Side-chain changes in a nanobody against a bacterial recombinase domain-containing protein

The target was a bacterial recombinase domain-containing protein, possibly a single domain of it.

Target sequence: MPKDEFDFEDPFELNGMAFLTEEDTTNDMAECFIEEFMWMGYGHKQILALFRNPHYVGPNMALAKRGEPFIRELISDVFARRGKTVTWKGA

Starting nanobody, numbered sequentially along the chain: QVQLQESGGGLVQAGGSLRLSCAASGGTSSIFGNGWFRQAPGKEREFVAASARFAGVTYYADSVRGRFTISRDNAKNTVYLEMNSLKPEDTAVYYCAATTSPDGSPDSAEDYDFWGQGTQVTVSS

This is the structural model for those sequences.
């Protein structure tokens, strides 16, 4: 197994990390938003409701652009990385 | 490495107000969130307030909710604690802290990676 993680001394991996798309920036922003509210104790359904709130312009635009199924999956991924399993029944 | 410096402590009469500042330097782009903790003599360090960096969401200990406000100026890499309606029970050394990840909890001191040296707040009756 030559590599399992990013390697700064491999110029091809470094070049791959140098390019960010508009979608990558939108996903990163949405992920940060989810992480911050999760850190503060918000549940996954509460966070989804915050995406629907126009006050949070960036997250709200991400919801409009990517659609609700994508945002639900992103929330689930962030929670799962912290050992938290979520369900969307009734949301 | 992130370095934190508190300022703004001092002596104030009960019912008064004080604003603490926490200036961050070194690697500040890695900060995920900030917290304020306090420690009175002979007591364990106690959570006061926390603020996340990006959306600015906040969380307060019950004992200070409604009296204290945490805020951020990301351009200055500075976090503030505005303390109003101070009581003698608020007397403590106040510490600012920073974490680089959302792991753990905002109110658990052991989950913070960097700490300032503290500033004394004394509330006289």
């Amino acid at each position: 197994m030559p590599k399992d993680e990013f390697d700064f001394e491999d110029p091809f991996e470094l070049n791959g990390m140098a390019f960010l798309t508009e979608e990558d920036t939108t996903n990163d922003m949405a992920e940060c938003f989810i992480e911050e509210f999760m850190w503060m104790g918000y549940g996954h359904k509460q966070i989804l409701a915050l995406f629907r709130n126009p006050h949070y312009v960036g997250p709200n635009m991400a919801l409009a652009k990517r659609g609700e199924p994508f945002i639900r999956e992103l929330i689930s991924d962030v929670f799962a990385r912290r050992g938290k399993t979520v369900t969307w029944k009734g949301a | 490495q992130v370095q934190l410096q508190e300022s703004g402590g001092g002596l104030v009469q009960a019912g008064g107000s004080l604003r603490l500042s926490c200036a961050a330097s070194g690697g500040t782009s890695s900060i995920f969130g900030n917290g304020w903790f306090r420690q009175a003599p002979g007591k364990e360090r106690e959570f006061v307030a926390a603020s996340a960096r990006f959306a600015g969401v906040t969380y307060y200990a019950d004992s200070v909710r409604g009296r204290f406000t945490i805020s951020r100026d990301n351009a200055k890499n500075t976090v503030y604690l505005e303390m109003n309606s101070l009581k003698p029970e608020d007397t403590a050394v106040y510490y600012c802290a920073a974490t680089t990840s959302p792991d753990g909890s905002p109110d658990s001191a052991e989950d913070y990676d960097f700490w300032g040296q503290g500033t004394q707040v004394t509330v006289s009756s």

All structures and outcomes described here were computed predictions, not experimental measurements.

The first mutant carried F54N in the binder's CDR2. In silico, its affinity was about that of the starting design, which remained the baseline. F54 had packed against target M29, C32 and E36, with a backbone hydrogen bond to E36. The smaller, polar asparagine instead made hydrogen bonds involving the backbone at target M40 and Y42. The binder had adopted a different pose, so the similar outcome did not mean that the two side chains did the same job.

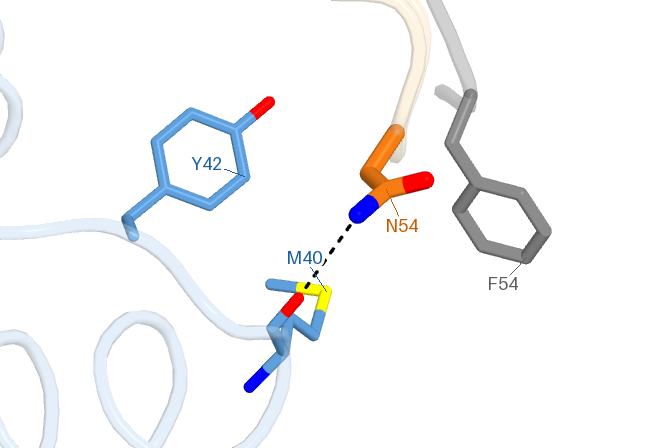
F54N near target M40 and Y42, with the old binder laid onto the new pose, the old side chain gray, the new one orange and target residues blue. Here and below, any dashes link polar atoms that lie close in one sampled model; the text follows the consensus of the predictions, so the two can differ.

The combination of N34M in CDR1 and S51D in CDR2 greatly weakened predicted binding. Binder N34 had only grazed target W39, and S51 had grazed W39 and M40. The mutant could not be placed reliably on the target. A longer side chain at 34 or a charge near this hydrophobic surface may have interfered, but their effects could not be separated.

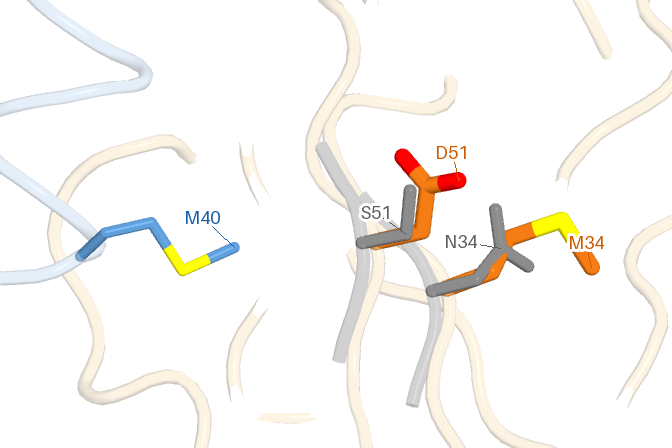
S51D and N34M near target M40, with the mutant laid onto the baseline pose.

F54N was then paired with Y59V, also in CDR2. Judged against the baseline, the modelled hold on the target was firmer. N54 now packed against target C32, retained the backbone hydrogen bond to E36 and added a side-chain hydrogen bond to it, which an amide can donate and a phenyl ring cannot. V59 packed against target M40, as the tyrosine had. Since F54N alone had brought no gain, the smaller residue at 59 mattered in this background, perhaps by letting N54 settle beside E36. Both mutations entered the baseline.

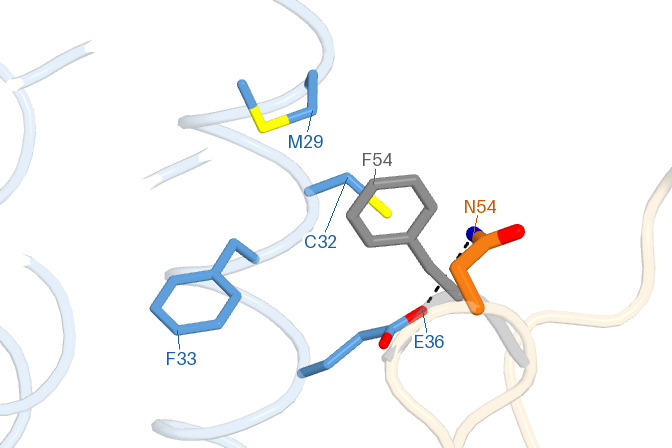
F54N with target M29, C32, F33 and E36.

According to the prediction, V57I in CDR2 together with T99S in CDR3 made the binder much worse at holding the target. I57 met the same target residues as the valine had: E36, F37 and M40. T99 had packed against target W39, whereas serine, lacking its methyl group, hardly reached the ring. Lost packing on W39 was a plausible cause, although crowding by the larger isoleucine could not be excluded.

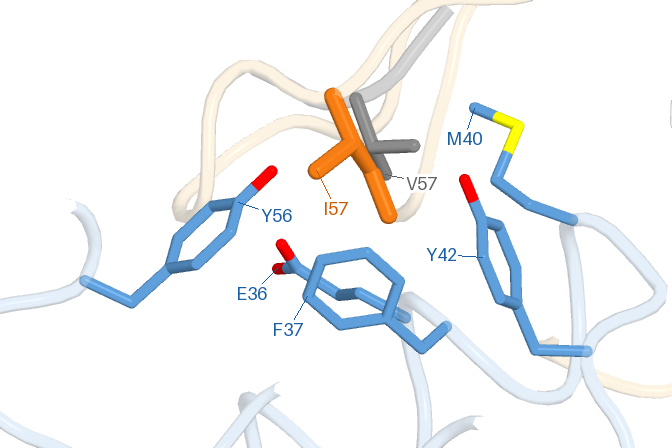
V57I with target E36, F37, M40, Y42 and Y56.

With S51Y in CDR2 and G104A in CDR3, binding probably deteriorated severely. Binder S51 had lain at the edge of target W39 and M40, and G104 at the edge of W39. No dependable complex was obtained. Tyrosine may have been too bulky, or the loop may have needed the backbone freedom of glycine. Both replacements of S51 had enlarged it, but neither had been tested alone.

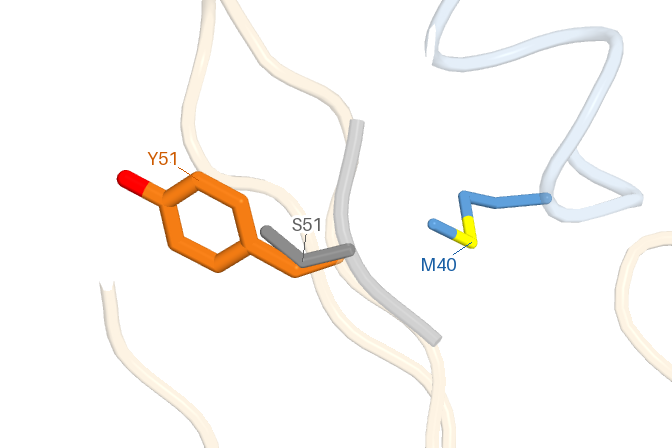
S51Y near target M40, with the mutant laid onto the baseline pose.

The adjacent CDR3 mutations S105P and P106R rendered the modelled binder far less sticky toward the target. S105 had made only slight contact with target W39, while P106 had packed against it, and the mutant had no well-defined pose. Proline both restrains a backbone and offers a nonpolar ring to an aromatic partner. Moving it along the loop and leaving a long, charged arginine in its place could have disturbed both functions.

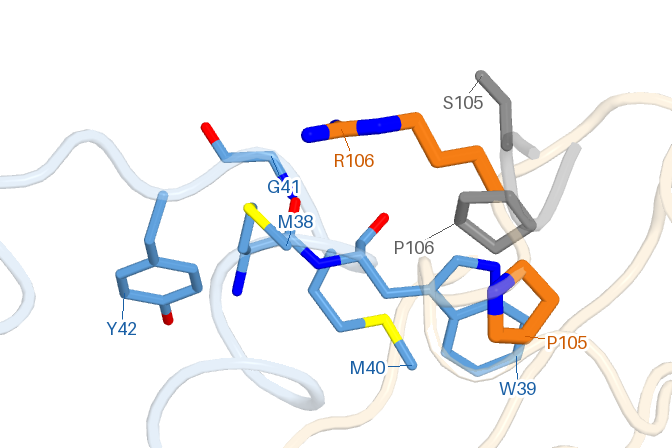
P106R and S105P near target M38, W39, M40, G41 and Y42, with the mutant laid onto the baseline pose.

In silico, the single CDR2 mutation A52V lowered affinity sharply. The alanine had packed against target E36 and W39, and with valine no convincing pose was found. Valine adds only a pair of methyl groups, so the result suggested a tight space that alanine already filled. Greater hydrophobicity is of little use where a side chain does not fit.

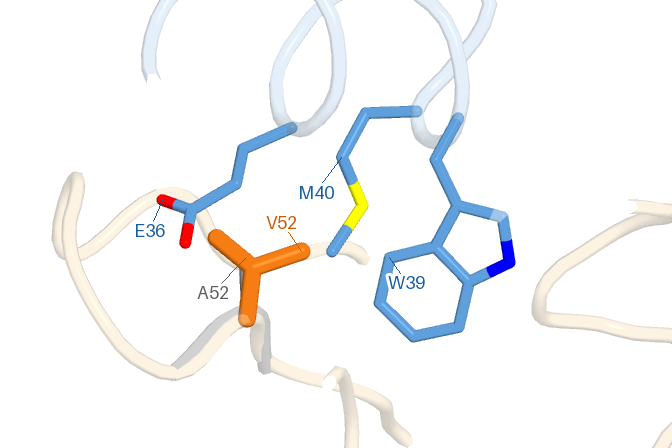
A52V near target E36, W39 and M40, with the mutant laid onto the baseline pose.

T99V and D103N, both in CDR3, together improved predicted binding. Valine has nearly the shape of threonine, with a methyl in place of the hydroxyl, and it preserved the packing against target W39. At binder position 103, a salt bridge to target R82 became a hydrogen bond. A wholly nonpolar neighbor may have suited the tryptophan, and removing a negative charge may have helped against this acidic target. Neither explanation was tested separately, and both mutations were carried forward.

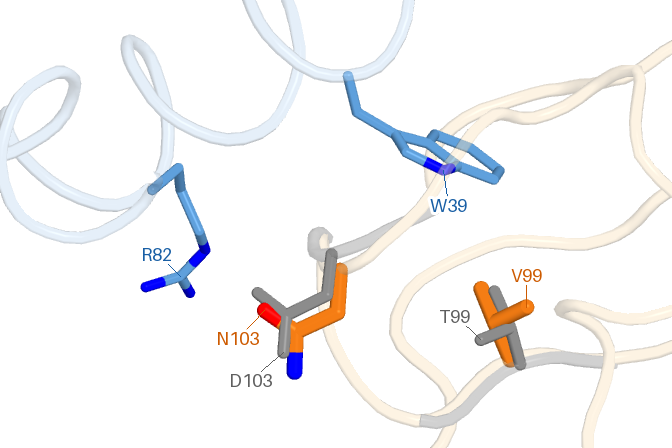
D103N and T99V with target W39 and R82.

Relative to this baseline, the mutant combining R53E in CDR2 with Y112F in CDR3 had a far looser computed hold. Binder R53 had brushed target E36, and Y112 had brushed W39. The mutant could not be positioned with confidence. Reversing the charge near E36 could have caused repulsion, but the missing tyrosine hydroxyl might also have contributed.

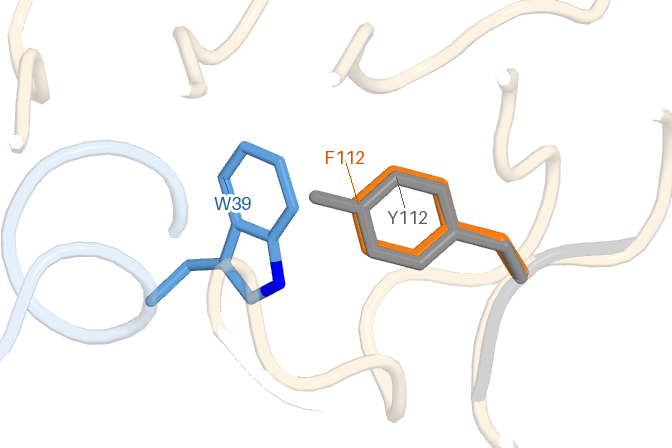
Y112F near target W39, with the mutant laid onto the baseline pose.

R53P alone was predicted to make the binder much worse at holding the target. It too left the pose unresolved, although the arginine's contact with target E36 had been marginal. Both replacements at 53 removed a positive charge near an acidic surface, which offered a shared explanation. Proline could also have distorted the backbone between binder A52 and N54.

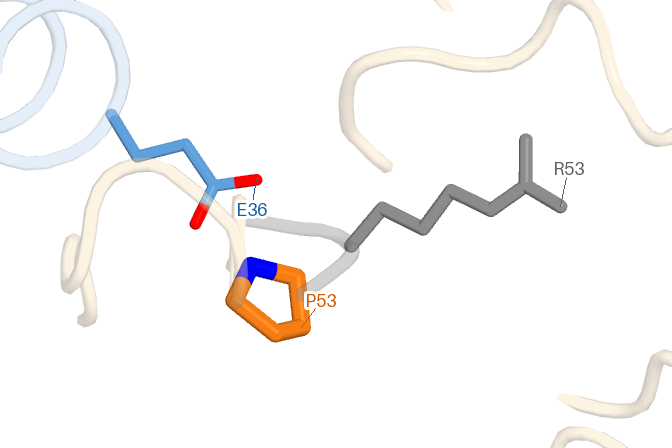
R53P near target E36, with the mutant laid onto the baseline pose.

For the CDR1 mutant with F32A and N34Y, binding probably deteriorated. Binder F32 had packed against target E35, E36 and W39, whereas alanine merely grazed E36. Y34 made no more of W39 than the asparagine had. Elsewhere, binder N54 gained packing on E36, and P102 gained packing on W39 and a backbone hydrogen bond to R82. However, packing was lost between A52 and target W39, V57 and target E36, and P102 and target E35. The new aromatic ring apparently did not compensate for the one removed.

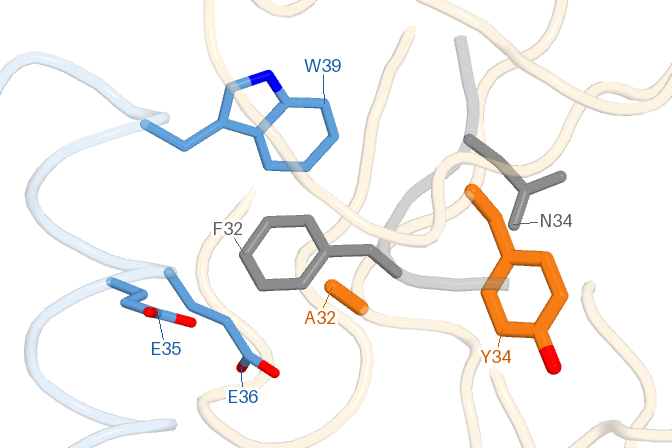
F32A and N34Y with target E35, E36 and W39.

F32N combined with Y112I left the binder far less sticky in the prediction, with no reliable pose. The pair removed the ring of binder F32 from target E35, E36 and W39, and that of Y112 from the margin of W39. A small amide would be a poor substitute for a broad nonpolar face, but either mutation could have caused the loss.

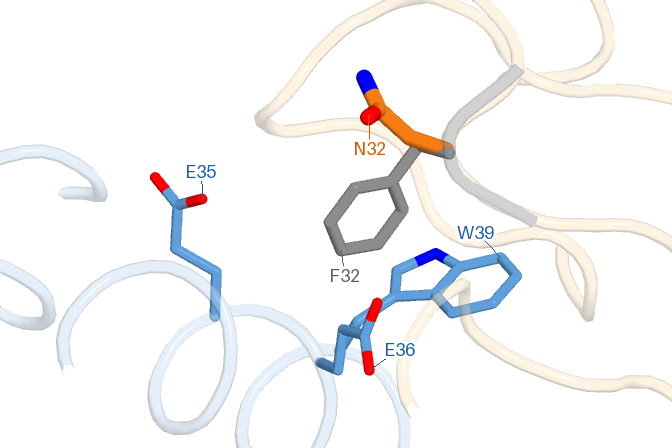
F32N near target E35, E36 and W39, with the mutant laid onto the baseline pose.

In silico, F32K together with A52F reduced affinity drastically. Both original residues had packed against target E36 and W39, and binder F32 also against E35. Lysine might in principle pair with these glutamates, but no credible complex emerged. Because even valine had been poorly tolerated at 52, crowding by phenylalanine could have been sufficient, and the result said little about lysine itself.

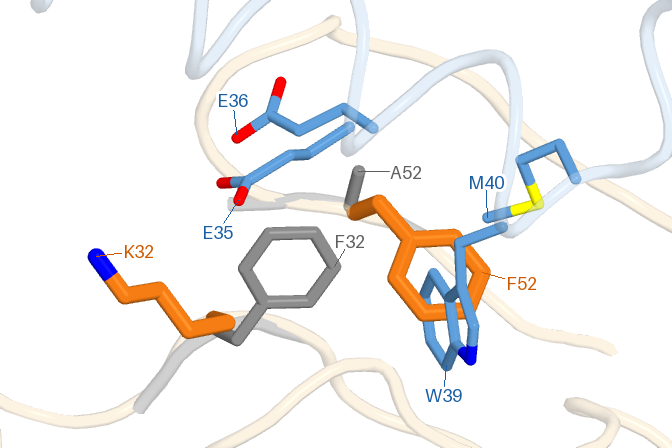
A52F and F32K near target E35, E36, W39 and M40, with the mutant laid onto the baseline pose.

The CDR2 mutation A55T strengthened predicted binding. The alanine had packed against target F37 and made a backbone hydrogen bond to E36. Threonine kept these interactions, extended the packing to target F12, F33 and E36, and added a side-chain hydrogen bond to E36. Its methyl and hydroxyl groups seemed well matched to a site where aromatic rings lay beside a carboxylate. A55T joined the baseline.

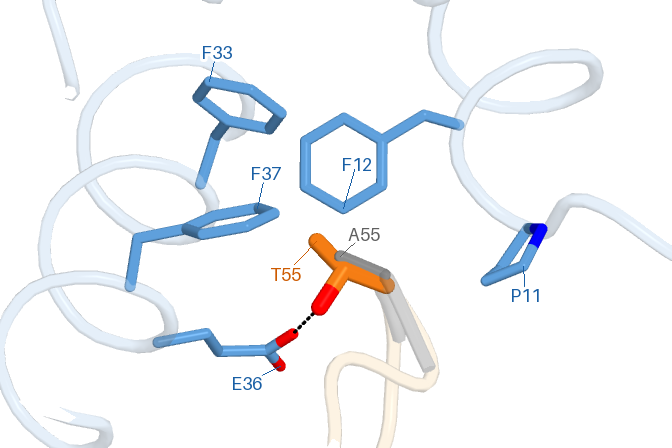
A55T with target P11, F12, F33, E36 and F37, with the old binder laid onto the new pose.

Against the updated baseline, G33A in CDR1 with A52G in CDR2 gave a looser modelled hold. Binder A33 packed against target W39, which the glycine had only skimmed. Binder N103 also gained a backbone hydrogen bond to W39, and Y112 gained packing on it. G52, however, lost the alanine's packing on E36 and W39 and only brushed target E36 and M40. The gains apparently did not offset this gap, consistent with a site at 52 that fitted just a methyl group.

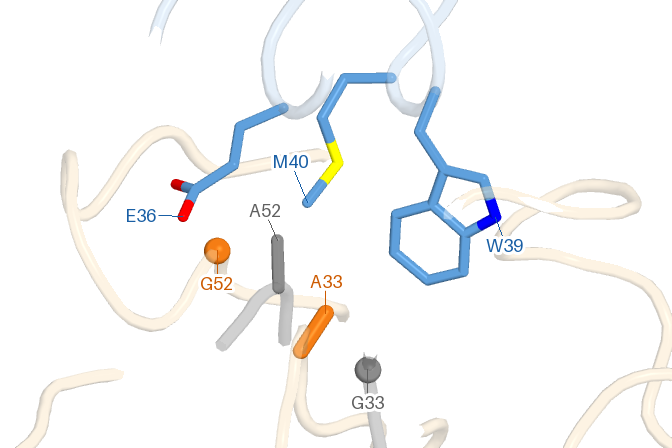
A52G and G33A with target E36, W39 and M40.

According to the prediction, G33M with P106I made the binder far worse at holding the target. Binder G33 had lain just within reach of target W39, and P106 had packed against W39 and M40. Although both replacements were hydrophobic, the pose became uncertain. Methionine may have crowded the tryptophan, or CDR3 may have lost its shape without the proline.

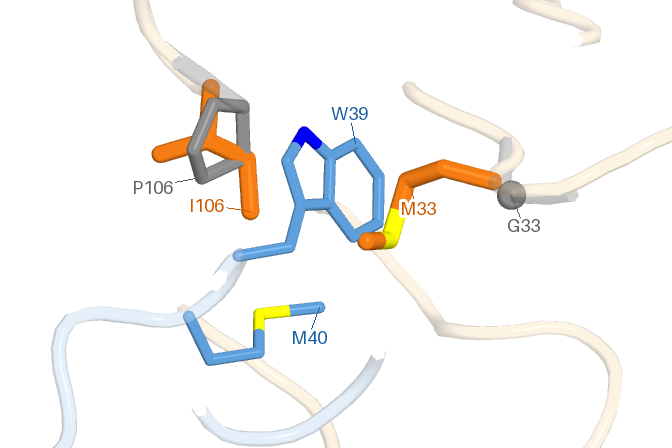
P106I and G33M near target W39 and M40, with the mutant laid onto the baseline pose.

With G56D in CDR2 and P102A in CDR3, binding probably declined. Binder position 56 remained in slight contact with target E36, but now brought a like charge near it. P102 had packed against target E35 and R82, whereas alanine made only glancing contacts with E35, M38, W39 and R82. Repulsion, poorer packing or both could have accounted for the decline.

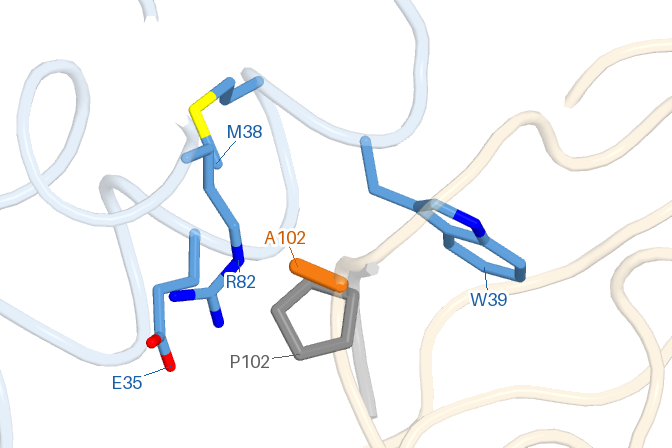
P102A with target E35, M38, W39 and R82.

Y112I on its own rendered the binder far less sticky in the model, again without a trustworthy pose. The tyrosine's slight contact with target W39 did not explain so large an effect, and it may instead have supported the conformation of CDR3. The result also showed that the earlier loss with F32N and Y112I could not safely be attributed to F32N.

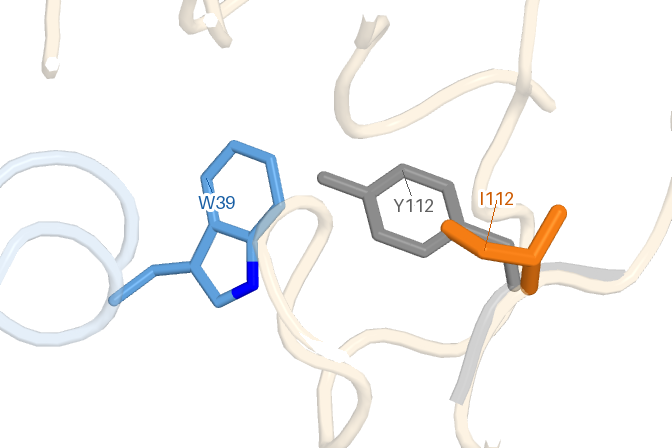
Y112I near target W39, with the mutant laid onto the baseline pose.

The best design overall carried F54N, A55T, Y59V, T99V and D103N. Its interface was confidently modelled, and its predicted binding was far better than that of the starting nanobody.

Final sequence: QVQLQESGGGLVQAGGSLRLSCAASGGTSSIFGNGWFRQAPGKEREFVAASARNTGVTVYADSVRGRFTISRDNAKNTVYLEMNSLKPEDTAVYYCAAVTSPNGSPDSAEDYDFWGQGTQVTVSS

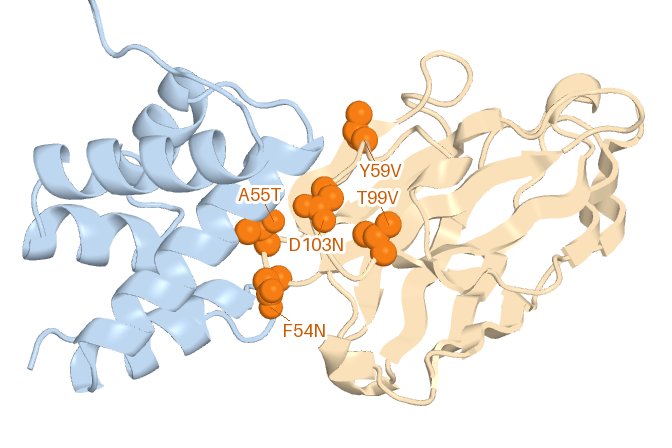
The final complex, with the target pale blue, the binder pale orange and side chains that differ from the start as orange spheres.

The predictions favored a binder that fitted closely around target E36, W39 and M40, on one helix. Target W39 was best served by nonpolar packing from binder F32, A52, V99 and P106, and target M40 by V57, V59 and P106. Target E36 suited small hydrogen-bond donors, N54 and T55, with the threonine also reaching target F12, F33 and F37. Binder P102 packed against target E35 and R82, and neutral N103 sufficed as a partner for R82. The predictions argued against enlarging A52 and against replacing R53 with proline or Y112 with isoleucine, despite the slight contacts of the latter two residues. Less certainly, because the evidence came from paired mutations, they also disfavored removing the ring of F32 or the CDR3 prolines, enlarging S51, and adding negative charge near target E36.